Student: What surface of the target, a bacterial DUF2283 domain-containing protein, does this nanobody cover?
Target: MKLNYYPETDSLYIDLSERPSVESREVSEGVVLDYDAQGNLVGIDIDNASKKVQLKELILSKLPGKVQTIAAWRIAT
Starting nanobody: EVQLVESGGGLVQAGGSLRLSCAASGFAVSGAKVTWYRQAPGKEREWVAAIYSAGLTIYADSVKGRFTISRDNSKNTVYLQMNSLKPEDTAVYYCNVRFWDSNGELEQYWGQGTQVTVSS

Modelled complex:
Amino acid sequence: MKLNYYPETDSLYIDLSERPSVESREVSEGVVLDYDAQGNLVGIDIDNASKKVQLKELILSKLPGKVQTIAAWRIAT
Amino acid sequence: EVQLVESGGGLVQAGGSLRLSCAASGFAVSGAKVTWYRQAPGKEREWVAAIYSAGLTIYADSVKGRFTISRDNSKNTVYLQMNSLKPEDTAVYYCNVRFWDSNGELEQYWGQGTQVTVSS
């Protein structure tokens, strides 16, 4: 599962599957679900994401995988 | 190379109409999400309308019933028909495209923008 945030548009795309989307449905203003040919959810597209989603915190609980912490890079300009 | 060129902006009286065009090259609009954004001076950029690759069209509440997004795949162009224009619609209008590139990355590109000015 990939979370793609685009600061320039304040949009968040949650990529749930490699399968292509063939149908899309708006469930609320600027919130769209993408489906494959079998009707399975493959993506979630959220416009104005910072106004709808808590982007500063991600908590993963009881997922079947191992948690890996990645140290953030601080880029000197 | 991906390019987006907006056109069709101008000066119009309140209640008037304009049609914006976003002509695309380097990718097919039929396979992309194309979104119109607008930004007035000193204000945050705001989402206006989008068309998905599957053909779904969505609109911000502020423009529903007045604006229509459409796509002509043969011309590789997306349009924004703007009717019943109001002074608050005055902004630079940008098209934005998002699509899966050949490496499987979800990429995003901007046009240069076109000015829309609505006088009272």

Tutor: It covers a stretch of strands and adjoining loops rich in acidic residues. Numbering along each chain sequentially, these include the target's Asp15, Glu26, Asp45 and Asp47, alongside Tyr6, Tyr13 and Val32. All structures and binding effects here come from computation, not measurement. Each design makes replacements in the nanobody and is compared with the parent, the best design so far.

Student: Does Tyr52Phe+Asn96Tyr weaken or strengthen the grip?

Tutor: It is predicted to weaken it. In CDR2, Tyr52 lies against the target's Ser24, Val32 and Asp45, hydrogen-bonding to Asp45. Phenylalanine, lacking the hydroxyl, loses that bond and the Ser24 contact. Tyr96 meets target Thr9 more fully than asparagine does, but the pair still loses.

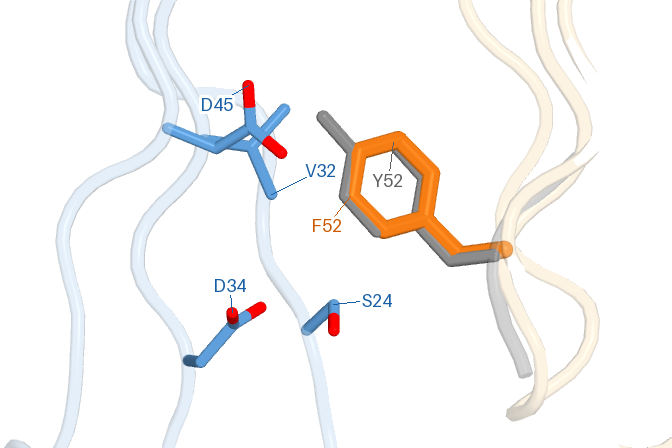
Tyr52Phe near Ser24, Val32, Asp34 and Asp45, with the old side chain gray, the new one orange and target residues blue. These views use one predicted model apiece and draw its polar contacts as dashes; the discussion ignores those that don't recur across predictions.

Student: Is Lys33Gln+Leu56Phe worth making?

Tutor: Probably not; predicted binding falls sharply. CDR1's Lys33 forms salt bridges with target Asp45 and Asp47, while CDR2's Leu56 rests on Ser24, Arg25 and Val32. The variant cannot be placed reliably, so lost charge, added bulk or both could be responsible.

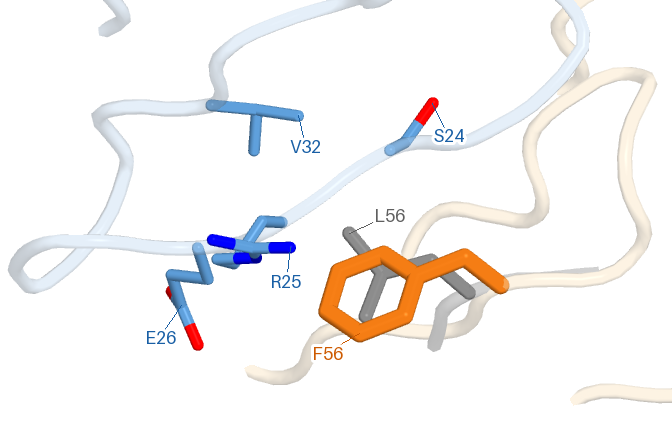
Leu56Phe beside the target's Ser24, Arg25, Glu26 and Val32.

Student: Does Leu56Ile bind more tightly than the parent?

Tutor: No, far less tightly in the prediction. Isoleucine keeps target Ser24 and Arg25 but loses Val32, and a salt bridge from binder Glu44 to target Lys51 disappears. The two side chains are isomers, so shape probably matters here.

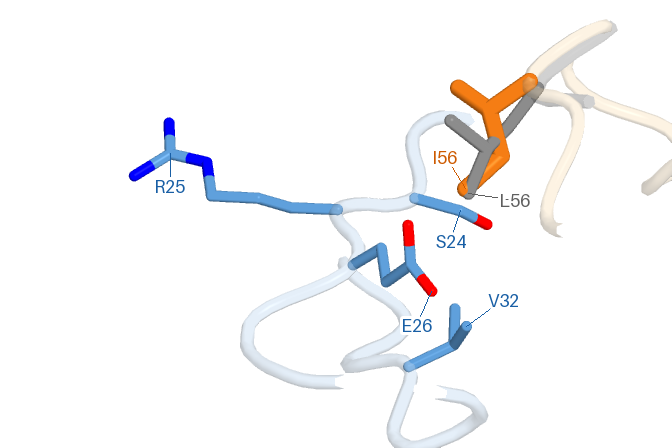
Leu56Ile with target Ser24, Arg25, Glu26 and Val32.

Student: Does binding rise after Ile58Tyr+Tyr59Arg?

Tutor: No, it is computed to fall steeply. In the parent's CDR2, Ile58 sits on target Glu26 and Val32, and Tyr59 only grazes Glu26 and Glu29. A ring at 58 might crowd the site, but without a dependable model of the complex the cause stays open.

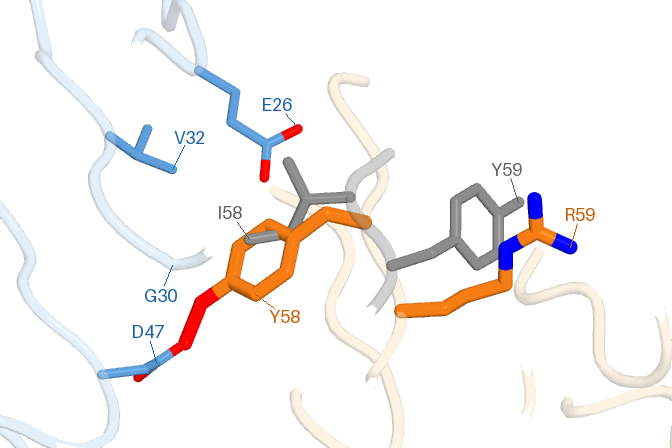
Ile58Tyr and Tyr59Arg with target Glu26, Gly30, Val32 and Asp47.

Student: What does Ala54Tyr+Leu106Met do to the grip?

Tutor: The predicted grip is essentially unchanged. Position 54 leaves target Glu23 for Ser21 and Val22, hydrogen-bonding to the Ser21 backbone. In CDR3, Met106 retains leucine's contacts with target Tyr6 and Tyr13 but loses the backbone hydrogen bond to Tyr6. Gains and losses may cancel.

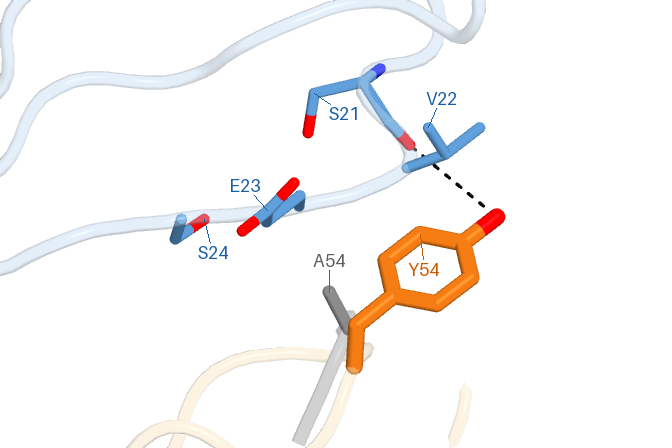
Ala54Tyr beside target Ser21, Val22, Glu23 and Ser24.

Student: Is Tyr59Phe worthwhile?

Tutor: Not for binding; little change is expected. Either ring merely brushes target Glu26 and Glu29, so this hydroxyl seems to contribute little.

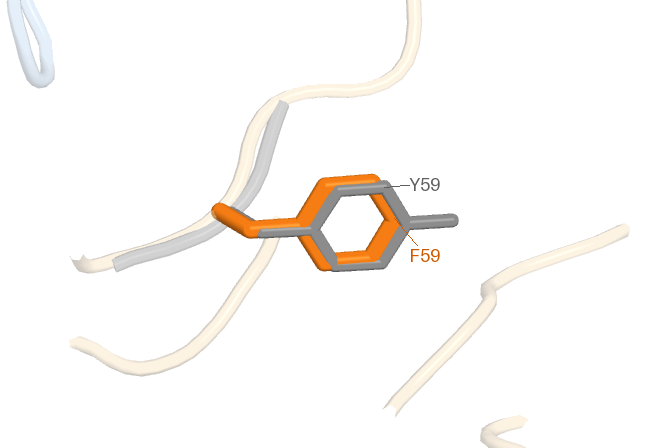
Tyr59Phe, with no target residue near enough to draw.

Student: Is Tyr52His+Trp100Tyr a tighter binder than the parent?

Tutor: No, it is modelled as far weaker. It replaces both the tyrosine bonded to target Asp45 and the CDR3 tryptophan lying on Asp15. Smaller rings may reach these partners poorly, though the variant's placement is too uncertain to tell.

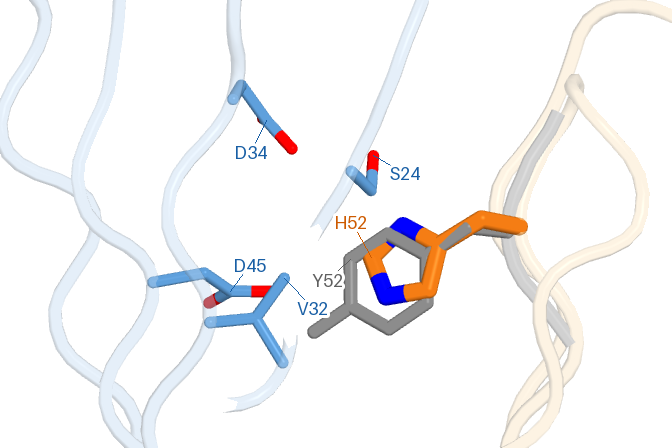
Tyr52His, laid onto the parent's pose, with target Ser24, Val32, Asp34 and Asp45.

Student: Does binding go up with Tyr52Phe alone?

Tutor: No, predicted binding drops a long way. The ring still touches target Val32 and Asp45, but the hydrogen bond and Ser24 contact go, as does binder Trp110's bond to target Glu8. This points to the hydroxyl as important. The earlier pair loses less, hinting that Asn96Tyr partly compensates.

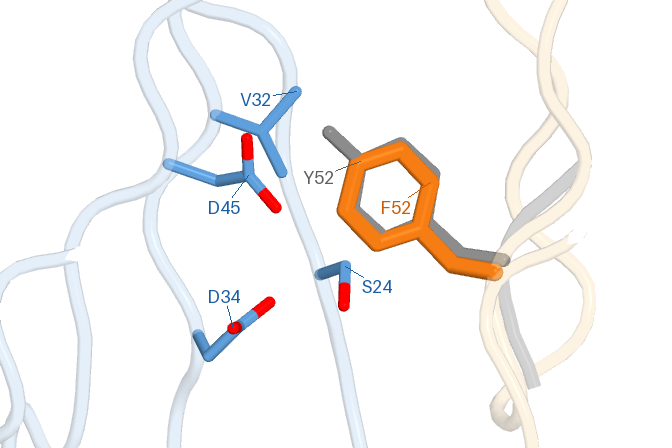
Tyr52Phe among target Ser24, Val32, Asp34 and Asp45.

Student: Does Lys33Ala+Trp100Tyr loosen or tighten the hold?

Tutor: It loosens it greatly, by prediction, and no trustworthy pose emerges. Alanine cannot form lysine's salt bridges to target Asp45 and Asp47. That is a plausible cause, but the ring over Asp15 changes too.

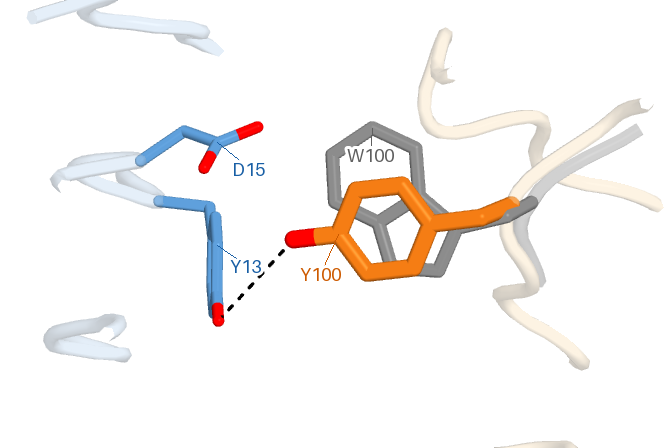
Trp100Tyr near target Tyr13 and Asp15.

Student: Would Lys33Tyr+Asn96Val pay off?

Tutor: Probably not; a large loss is predicted, again with no reliable placement. The parent's Asn96 hardly reaches target Thr9, whereas Lys33 pairs with Asp45 and Asp47. Every design removing that charge fares badly, which implicates it, although each carries a second replacement.

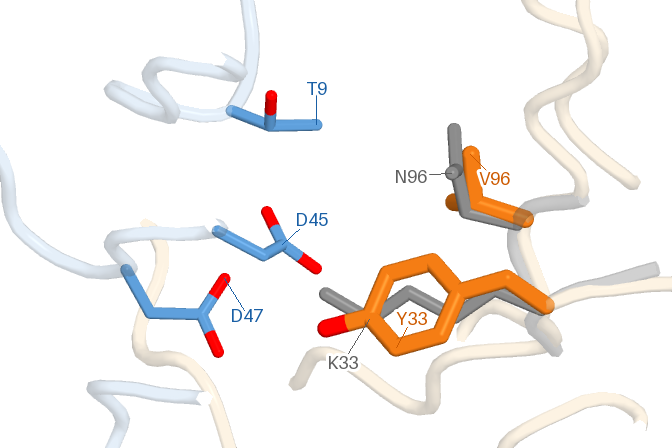
Lys33Tyr and Asn96Val, laid onto the parent's pose, with target Thr9, Asp45 and Asp47.

Student: Does Ile58Thr+Trp100Arg hold on more tightly than the parent?

Tutor: Yes, in the prediction, and it becomes the parent. Where tryptophan only lies against target Asp15, Arg100 forms a salt bridge and also touches Glu18. Thr58 keeps target Glu26 but gives up Val32, and binder Leu106 loses its contacts with Tyr6. The charge pairing is an appealing explanation, though neither replacement is tested alone.

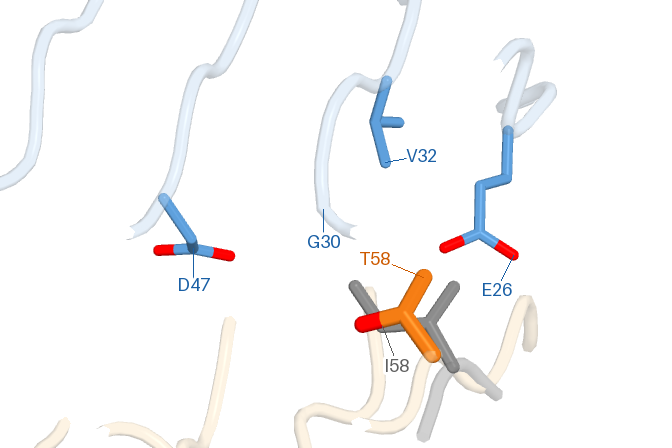
Ile58Thr with target Glu26, Gly30, Val32 and Asp47.

Student: Does binding increase after Ser53Pro+Tyr59Trp?

Tutor: No, it stays about flat in the model. Ser53 skims target Ser21, and proline has no consistent contact. Trp59, like tyrosine, just brushes Glu29. Both CDR2 positions seem peripheral, and the parent stays.

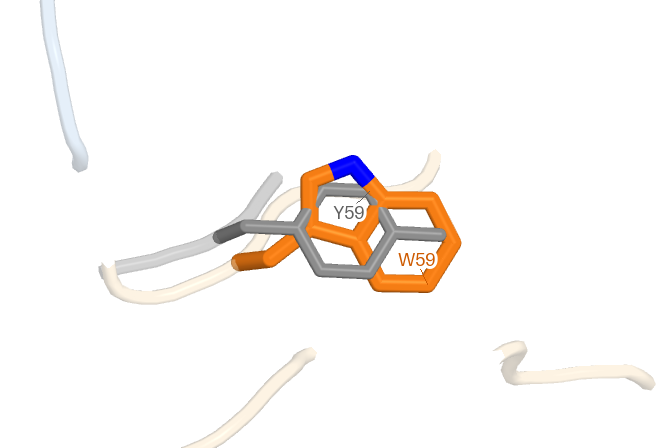
Tyr59Trp, with no target residue within drawing range.

Student: Is the grip weaker or stronger with Tyr52Ser+Ala54Leu?

Tutor: Much weaker, as computed. Leu54 adds target Ser21 and Val22 to its Glu23 contact, but Ser52 has no lasting contact at all. Serine's hydroxyl is probably held too far from Asp45, with no ring to cover Val32.

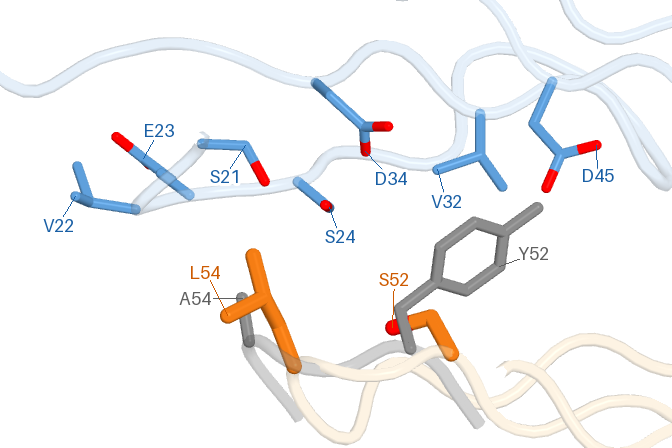
Tyr52Ser and Ala54Leu with target Ser21 through Ser24, Val32, Asp34 and Asp45.

Student: Is Tyr52Trp worth a try?

Tutor: Probably not; binding is predicted to fall. Tryptophan keeps target Ser24, Val32 and Asp45 but loses the hydrogen bond. Binder Trp47 also slips off target Glu29 and Gly30, perhaps because the bigger ring shifts the fit.

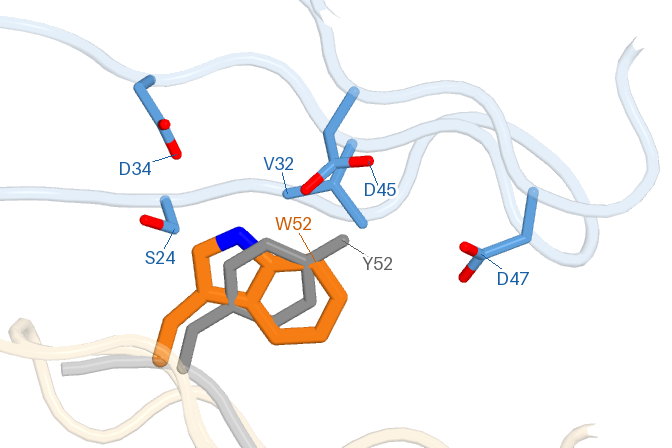
Tyr52Trp amid target Ser24, Val32, Asp34, Asp45 and Asp47.

Student: Does Leu106Phe bind more tightly than the parent?

Tutor: Yes, it is predicted to, and it is carried forward. Both side chains lie against target Tyr13. An aromatic ring may suit that tyrosine better, but the contacts alone don't explain the gain.

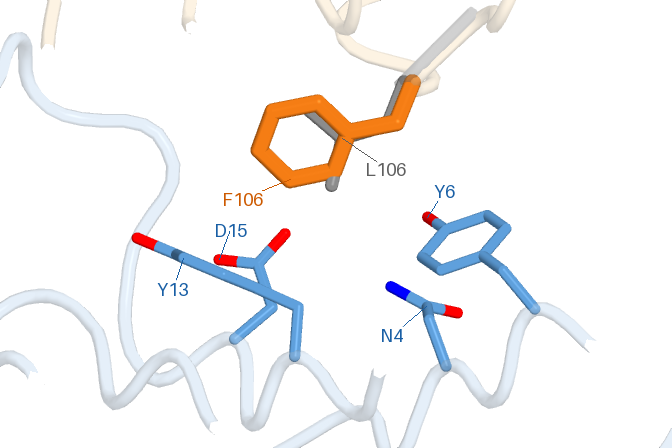
Leu106Phe near target Asn4, Tyr6, Tyr13 and Asp15.

Student: Does binding rise after Asn96His+Gln108Met?

Tutor: Yes, predicted binding rises, making this the parent. In CDR3, His96 settles against target Thr9, which asparagine scarcely reaches, recalling Tyr96. Met108 keeps glutamine's contact with target Tyr6 but offers its ring a less polar partner. Either or both could help.

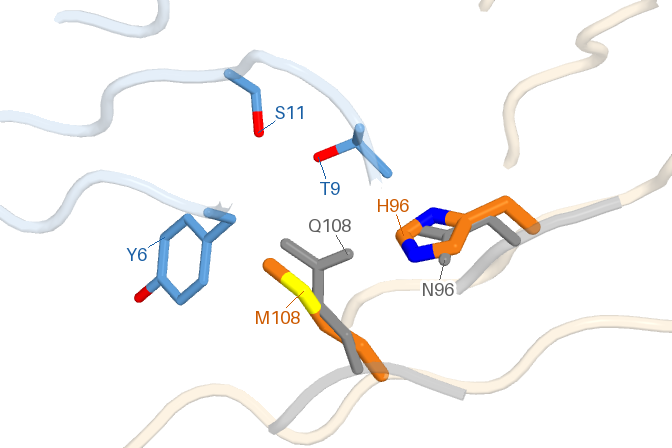
Gln108Met and Asn96His with target Tyr6, Thr9 and Ser11.

Student: Does Leu56Asn+Arg98Trp weaken or strengthen the grip?

Tutor: It weakens it severely in the model. Asn56 retains only target Ser24, losing Arg25, Glu26 and Val32. In CDR3, Trp98 keeps target Tyr13 and gains a hydrogen bond to Tyr6, but forfeits arginine's salt bridge to Asp45. Binder Tyr52 also switches its bond from Asp45 to Asp47. Both lost packing and lost charge may contribute.

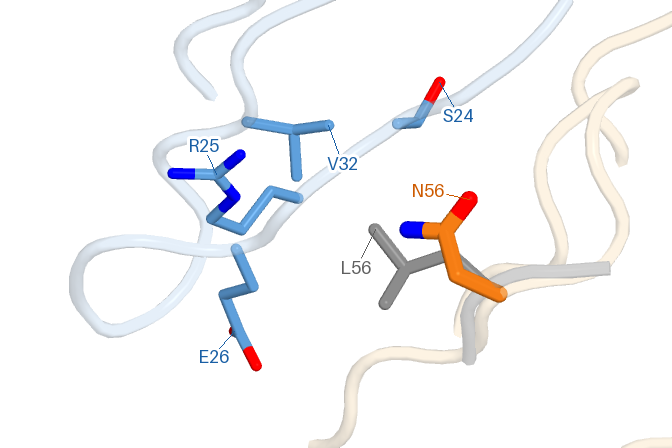
Leu56Asn against target Ser24, Arg25, Glu26 and Val32.

Student: Which design is best overall?

Tutor: The one carrying Ile58Thr+Asn96His+Trp100Arg+Leu106Phe+Gln108Met. It is predicted to bind far better than the start, with a confidently modelled interface.
Final nanobody: EVQLVESGGGLVQAGGSLRLSCAASGFAVSGAKVTWYRQAPGKEREWVAAIYSAGLTTYADSVKGRFTISRDNSKNTVYLQMNSLKPEDTAVYYCHVRFRDSNGEFEMYWGQGTQVTVSS

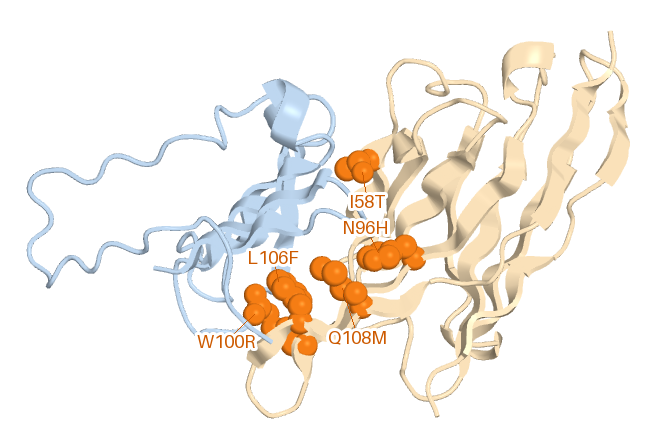
The final complex, with the target pale blue, the binder pale orange and side chains that differ from the start as orange spheres.

Student: What does this target want from a binder?

Tutor: The predictions favor positive side chains facing its aspartates: Lys33 at Asp45 and Asp47, Arg98 at Asp45, and Arg100 at Asp15, though that evidence comes from paired replacements. Single replacements support Tyr52, with its hydroxyl on Asp45, Leu56 reaching Val32, and Phe106 against Tyr13.

The best design also sets His96 on the target's Thr9, Met108 on Tyr6 and Thr58 on Glu26, flanked by the unvaried framework residues Tyr37, Trp47, Asp61 and Trp110. Binder positions 53 and 59 appear tolerant, with little to gain. The predictions argue against removing those positive charges, replacing Tyr52 or reshaping Leu56, even with close chemical relatives.